# Side-chain swaps in a nanobody against KhpA

The target was the RNA-binding protein KhpA from Actinomycetota.

Target sequence: MSDAQTANATLAPTASSVLTHIVKSIVDTPDAVKIESIEDEGKIILEVRVAEGDLGRVIGRRGRTAQSIRAVVRAAASRDNAEVDVDFLDD

Starting nanobody, numbered sequentially rather than by an antibody scheme: QVQLVESGGGLVQPGGSLRLSCAASGFFLFISRMNWVRQPPGKGLEWVSGIGHFDGKKTYADSVEGRFTIIRDNDKKMVYLQMTSLKTEDTAVYYCAREKGRLSPSSLRRLSVEGQGTQVTVSS

Computed backbone of the complex, before any changes:
């Protein structure tokens, strides 16, 4: 299997893996979790989509869960030598 | 249903101050990148200011830096634009806009103007 099939994941592989694991552990429908990466102005953006109804769980009260996720993922991104941000999308 | 309702505009003299408000509903404001854009009379939209998601960075167009401050209050679900030292060229309809997801490489932003805006008129 060529590396081209995982190109999005290789932008920040450690950060992506950590993010995926955490989000799937929180939501009611883990199979609907989709994480994609794009590059924006020298920063890697990890875009998180979850099933309808799961986004509130990932965000948490006053955004505290989402902020904790971002902190852990940004720490993991040091192993990727990458500046990373996490976007939670509701489209 | 996403809703953005701008308010707080009015008629002010040059050098005056005004605070615009944007009431946000139908989405999670805390995780959103928010912006102010404006449309001067007879002109297209121009970007004024932005604020990143969470406790993200505030950015400003050169023409307003030092005079305008963007503020987000996640508890009240409000975004504000505090304007000081207003000039006649600041006359415009001001809109609050949510940044939609990214579909292409960096430097591209997609702003969703949802509200009717609020008129700011700076005139003696």
């Amino acid at each position: 299997m060529s590396d081209a099939q995982t190109a999005n994941a290789t932008l920040a592989p450690t950060a992506s893996s950590v993010l995926t694991h955490i989000v799937k552990s929180i939501v009611d429908t883990p199979d609907a979790v989709k994480i994609e990466s794009i590059e924006d102005e020298g920063k890697i953006i990890l875009e998180v989509r979850v099933a309808e109804g799961d986004l509130g769980r990932v965000i948490g009260r006053r955004g505290r869960t989402a902020q904790s996720i971002r902190a852990v993922v940004r720490a993991a991104a040091s192993r990727d030598n990458a500046e990373v941000d996490v976007d939670f999308l509701d489209d | 249903q996403v809703q953005l309702v701008e308010s707080g505009g009015g008629l002010v003299q040059p050098g005056g101050s005004l605070r615009l408000s944007c009431a946000a509903s139908g989405f999670f404001l805390f995780i959103s990148r928010m912006n102010w854009v404006r449309q001067p009379p007879g002109k297209g939209l121009e970007w004024v200011s932005g604020i990143g998601h969470f406790d993200g960075k505030k950015t400003y167009a050169d023409s307003v830096e030092g005079r305008f401050t963007i503020i987000r209050d996640n508890d009240k679900k409000m975004v504000y634009l505090q304007m000081t030292s207003l000039k006649t060229e600041d006359t415009a309809v001001y809109y609050c806009a949510r940044e939609k997801g990214r579909l292409s490489p960096s430097s591209l932003r997609r702003l969703s103007v949802e509200g009717q805006g609020t008129q700011v008129t700076v005139s003696s």

All structures were computed rather than measured, and every verdict on binding is a prediction drawn from a modeled interface.

## 1. R102K/S107G

R102K/S107G vs. the running best, here the starting nanobody: predicted to be equivalent. Binder R102 had rested against target I38, formed a salt bridge with D40 and made a backbone hydrogen bond to E47. Lysine only grazed I38 and E47, but binder R109 took up a salt bridge with D40, perhaps compensating. Binder position 107 made no lasting contact either way. Neither swap was kept.

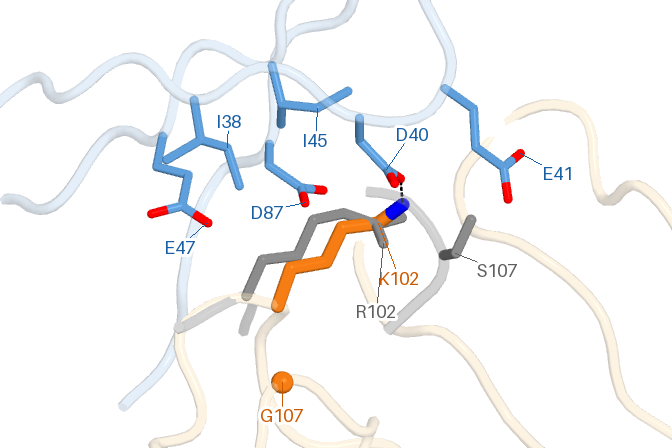
R102K/S107G near target I38, D40 and E47, with old side chains gray, new ones orange and target residues blue. In every panel, a dashed line is a polar contact in that particular model; the text counts only contacts that most of the models share.

## 2. F54L/R102I

Carrying F54L/R102I, the modeled complex appeared far less stable than the running best. Binder F54 had nestled against target A66, Q67, R70 and F88, while binder R102 paired with target D40. The variant could not be placed reliably and was dropped. Losing the aromatic surface, the positive charge or both may have been responsible.

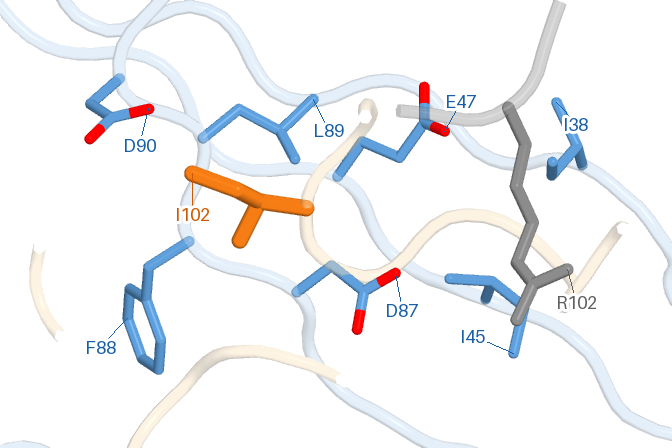
R102I, with the variant laid onto the earlier design's pose, near target I38, I45 and E47.

## 3. H53F

Scoring of H53F against the target placed its predicted binding far below the running best. Binder H53 had hydrogen-bonded to target D85 and lain against D87, on an acidic strand. No dependable pose emerged with phenylalanine, whose larger, nonpolar ring may fit poorly beside two carboxylates. Histidine stayed.

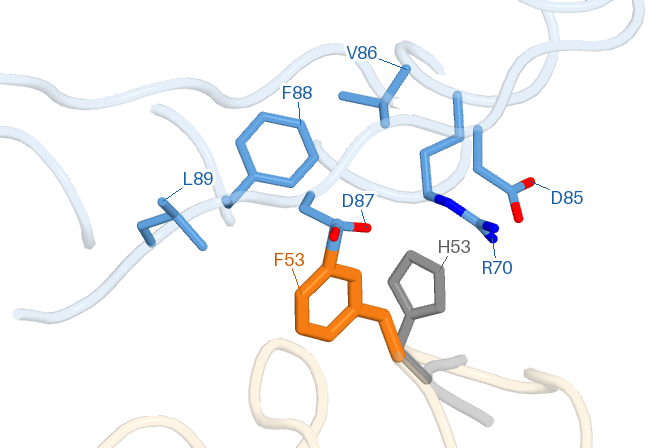
H53F beside target R70, D85 and D87.

## 4. F27W

F27W vs. the running best: weaker predicted binding. Binder F27 had only brushed target D90, and the tryptophan variant's placement was uncertain. So slight a contact did not explain the loss, though the bigger ring might have disturbed the binder's first loop. The swap was discarded.

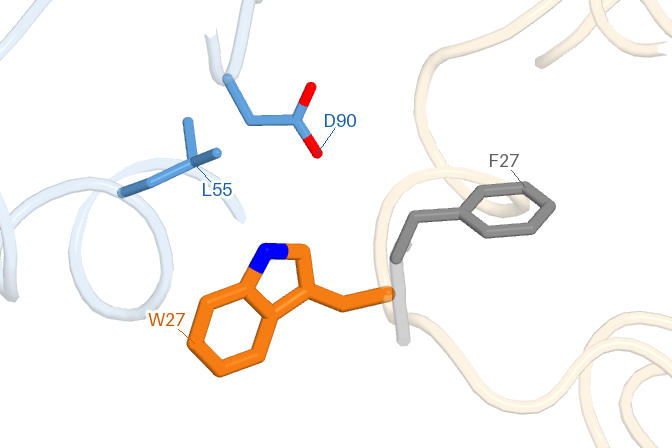
F27W, with the variant laid onto the earlier design's pose, near target L55 and D90.

## 5. S104H/S107T

With S104H/S107T, the computed complex appeared about as stable as the running best. Both positions lie in the binder's long third loop, and neither engaged the target steadily before or after. Binder I31 gained a contact with target L55, without evident benefit. Both serines were retained.

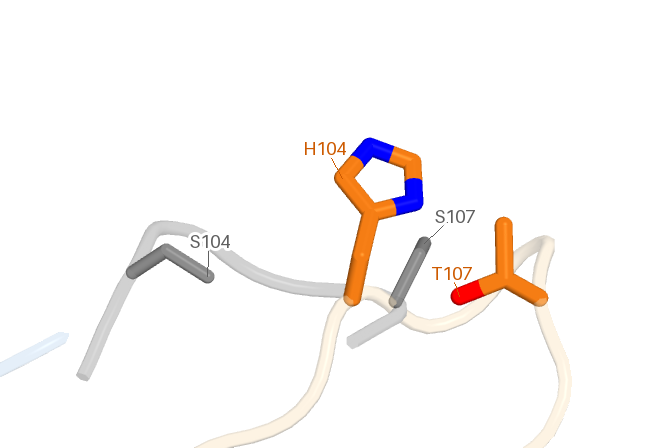
S104H/S107T, with the old binder laid onto the new pose and no target residue close enough to draw.

## 6. S107A

The prediction for S107A placed it level with the running best. Like serine, glycine and threonine before it, alanine found no steady partner on the target, suggesting that small side chains were interchangeable here. It was not carried forward.

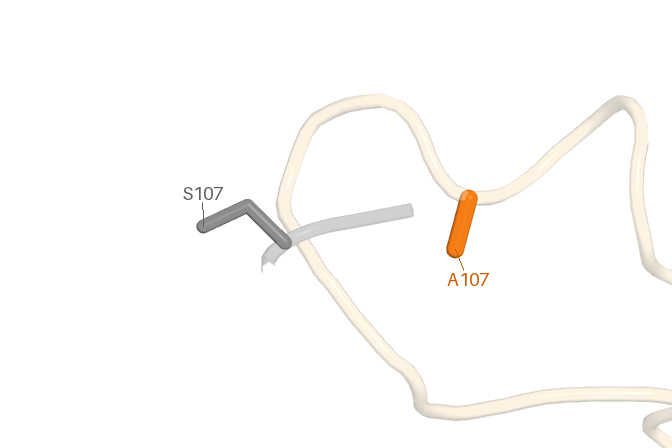
S107A, with the old binder laid onto the new pose and no target residue within drawing range.

## 7. F30I

F30I vs. the running best: predicted to be far stronger. Binder F30 had leaned on target G63, whereas isoleucine only skimmed I59, R62 and G63. Binder R33 also lost its salt bridge with target D85, so the contacts alone did not account for the gain. Because glycine leaves the target backbone exposed, one possibility is that a bulky ring pressed against it had kept the neighboring binder residues from settling. F30I became the running best.

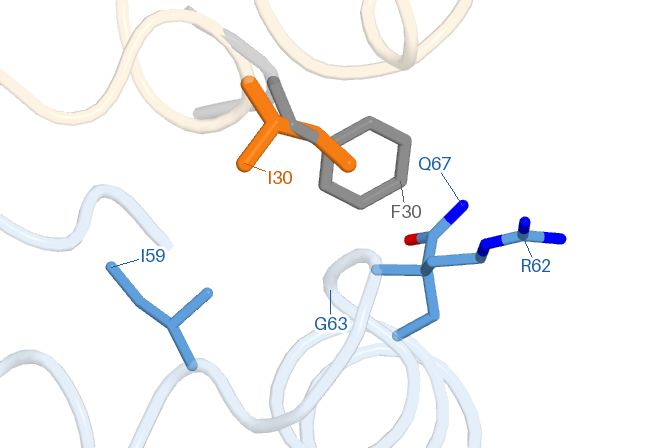
F30I beside target I59, R62, G63 and Q67.

## 8. R98Y/R102M

Carrying R98Y/R102M, the modeled complex appeared far less stable than the running best. In the F30I design, binder R98 just reached target D90, and binder R102 lay against target I38. Tyrosine held no contact, and methionine only grazed target E47 and D87. Although neither arginine had a salt bridge in that design, removing two positive charges near an acidic surface plausibly cost attraction. Both arginines stayed.

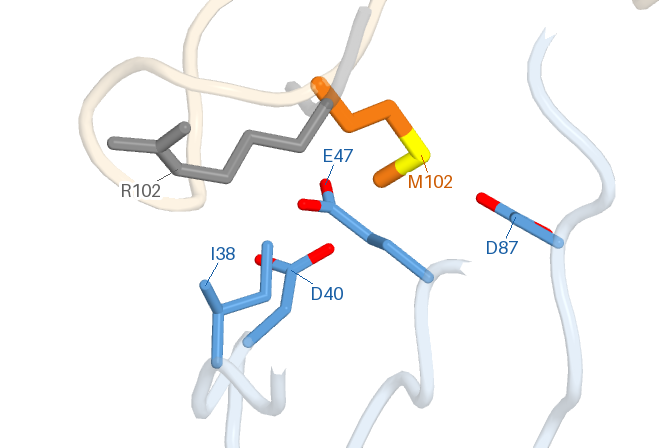
R102M near target I38, D40, E47 and D87.

## 9. I31Y/L103R

Scoring of I31Y/L103R put its expected binding far below the running best. Binder I31 had sat on a hydrophobic patch formed by target L55, I59 and F88, while binder L103 had no regular contact. The variant found no convincing pose and was dropped. Tyrosine may have been too large or polar for the patch, but its effect could not be separated from the arginine's.

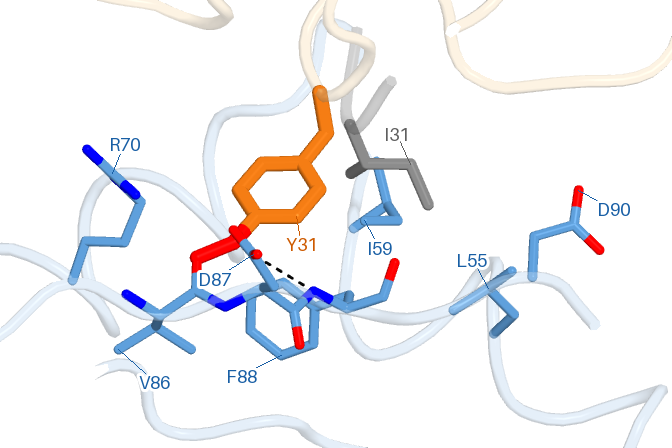
I31Y beside target L55, I59 and F88.

## 10. F28N/R33S

F28N/R33S vs. the running best: computed to bind more weakly. Binder F28 had covered L55, G56 and I59 on a target helix. Asparagine kept only I59 and added hydrogen bonds to D90, one involving the backbone. Serine gave up binder R33's salt bridge with target D87, while binder I31 gained contact with target D90. The new contacts apparently did not repay the combined loss of nonpolar cover and charge pairing. Neither swap was kept.

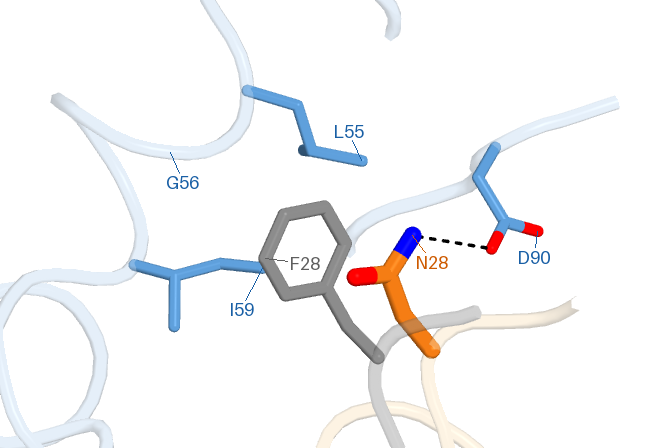
F28N beside target L55, G56, I59 and D90.

## 11. F28Y

With F28Y, the predicted complex appeared about as stable as the running best. Tyrosine covered target L55, G56 and I59 just as phenylalanine had. The flat ring probably did the work over this glycine-containing stretch of helix, with the hydroxyl adding little. Phenylalanine was retained.

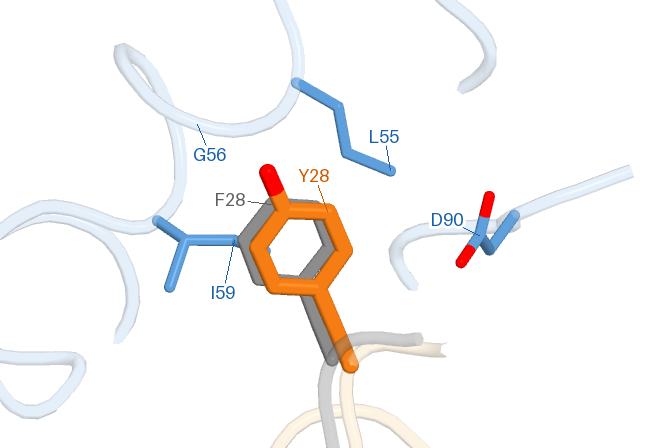
F28Y beside target L55, G56, I59 and D90.

## 12. I30Y/F54Y

The prediction for I30Y/F54Y placed it far below the running best. Where binder I30 had made only light contacts, Y30 pressed on target G63 and hydrogen-bonded to Q67. Binder Y54 kept target R70 but traded packing with A66, Q67 and F88 for contact with D87 and a hydrogen bond to the F88 backbone. Renewed bulk at position 30, a displaced ring at 54 or both could have outweighed the added hydrogen bonds. The variant was set aside.

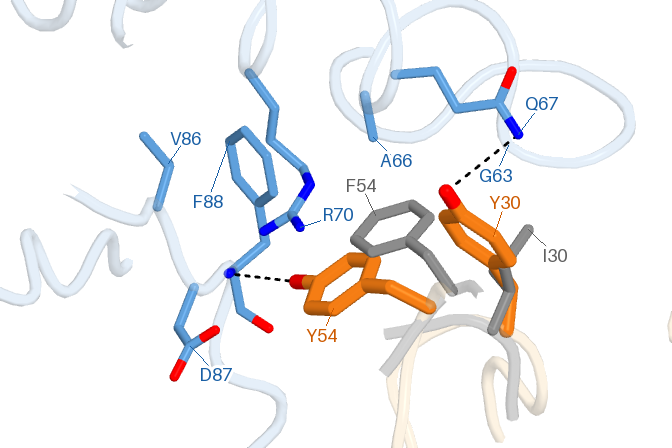
I30Y/F54Y near target G63, A66, Q67, R70, D87 and F88.

## 13. G101S/L103A

G101S/L103A vs. the running best: stronger predicted binding. Neither third-loop position had held a steady contact before. Now binder S101 hydrogen-bonded to target E47, and binder A103 tucked against target I38. Binder R98 gained a hydrogen bond to the backbone of target D90, and binder R102 a backbone hydrogen bond to target E47, while binder F54 lost touch with target F88.

A new hydroxyl and a smaller nonpolar side chain may together have let the loop lie closer to the target's strands, though neither swap was tested alone. Both joined F30I in the running best.

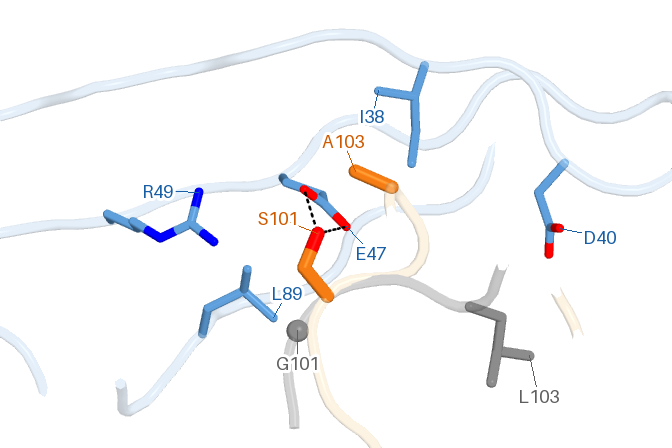
G101S/L103A near target I38, D40, E47 and R49.

## 14. L29F/K58T

Carrying L29F/K58T, the modeled complex appeared about as stable as the running best. Neither binder position engaged the target consistently in either form, which may explain the indifference. Binder I30 settled more firmly on target G63, to no clear effect. The swaps were not adopted.

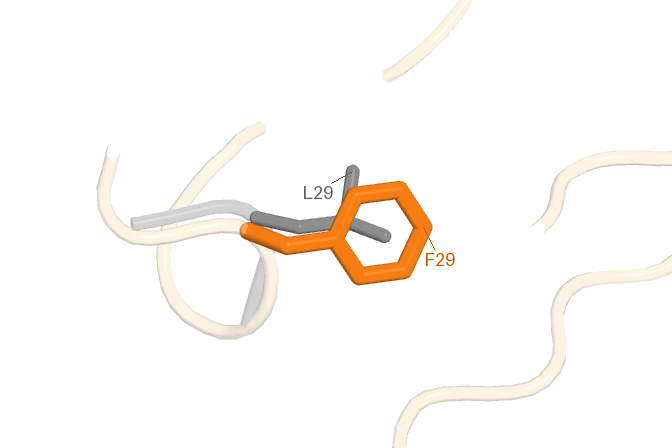
L29F, with no target residue near enough to be drawn.

## 15. S106D

Scoring of S106D left its predicted binding level with the running best. Neither serine nor aspartate at this third-loop position made a lasting contact, so the added negative charge probably sat too far from the target's acidic residues to matter. Serine stayed.

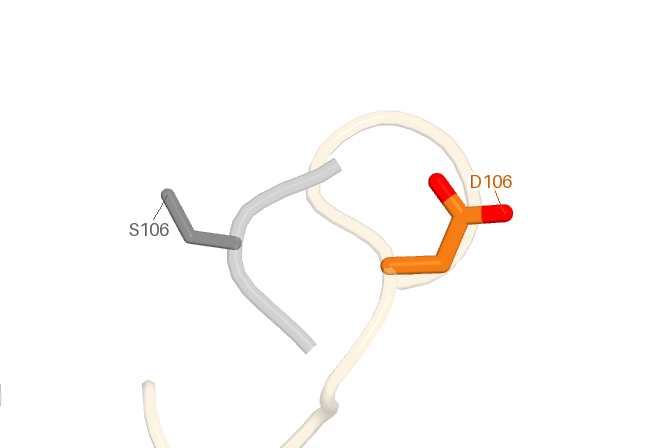
S106D, with the old binder laid onto the new pose and no target residue close enough to show.

## 16. F27R

F27R vs. the running best: predicted to be far weaker. Binder F27 again only brushed target D90. Arginine could in principle pair with that aspartate, yet the variant had no reliable pose and was dropped. The contacts left this unexplained, but together with F27W it suggested that phenylalanine helps shape the loop carrying binder F28 and I31.

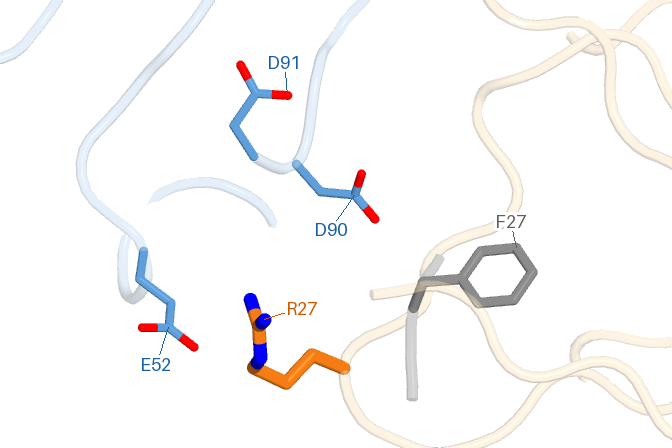
F27R near target E52, D90 and D91.

## 17. H53A

With H53A, the computed complex appeared about as stable as the running best. Binder H53 had by now been hydrogen-bonding to target D87, and alanine made no steady contact. That bond therefore seemed dispensable, and the earlier loss with H53F more likely reflected nonpolar bulk than a missing hydrogen bond. Histidine was retained.

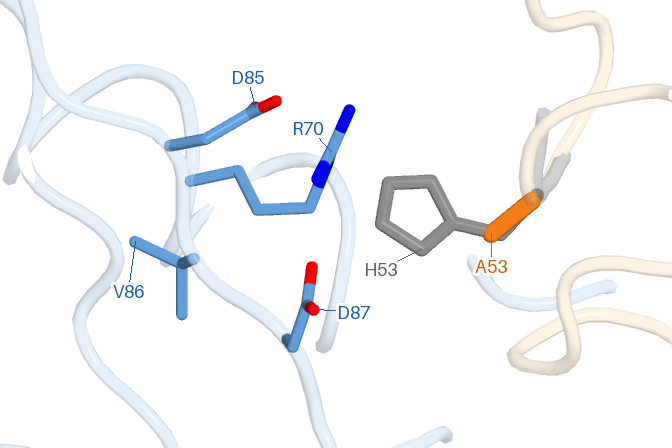
H53A beside target R70, D85, V86 and D87.

## The final design

The best design overall was F30I/G101S/L103A. It was predicted to bind far more strongly than the starting nanobody, with moderate confidence in its modeled interface.

Final sequence: QVQLVESGGGLVQPGGSLRLSCAASGFFLIISRMNWVRQPPGKGLEWVSGIGHFDGKKTYADSVEGRFTIIRDNDKKMVYLQMTSLKTEDTAVYYCAREKSRASPSSLRRLSVEGQGTQVTVSS

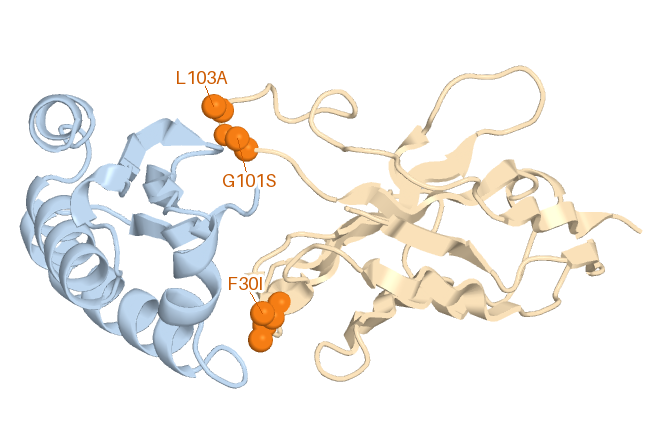
The whole final complex, with the target pale blue, the binder pale orange and the side chains changed by F30I/G101S/L103A as orange spheres.

## What the predictions favored against KhpA

On the target's helices, the predictions favored nonpolar side chains of matching size. Binder position 28 accepted either phenylalanine or tyrosine over target L55, G56 and I59. Binder I31 met target L55, I59 and the nearby strand residue F88, and binder F54 lay on target A66, Q67 and R70. Variants altering binder I31 or F54 fared far worse, though always with a second swap. The clearest single gain came from isoleucine in place of phenylalanine at binder position 30, opposite target G63.

Along the target's acidic strands, the predictions favored positive charge flanked by small residues. In the final model, binder R102 formed salt bridges with target D40, D85 and D87, binder R110 also paired with target D40, and binder R98 hydrogen-bonded to the backbone of target D90. Binder S101 and A103, favored as a pair, reached target E47 and I38.

The swaps tried at binder positions 29, 58, 104, 106 and 107 made little difference, and position 53 tolerated histidine or alanine. The predictions argued against phenylalanine at 53, against replacing both R98 and R102 with uncharged residues, and against tryptophan or arginine in place of F27, however little that binder residue touched the target.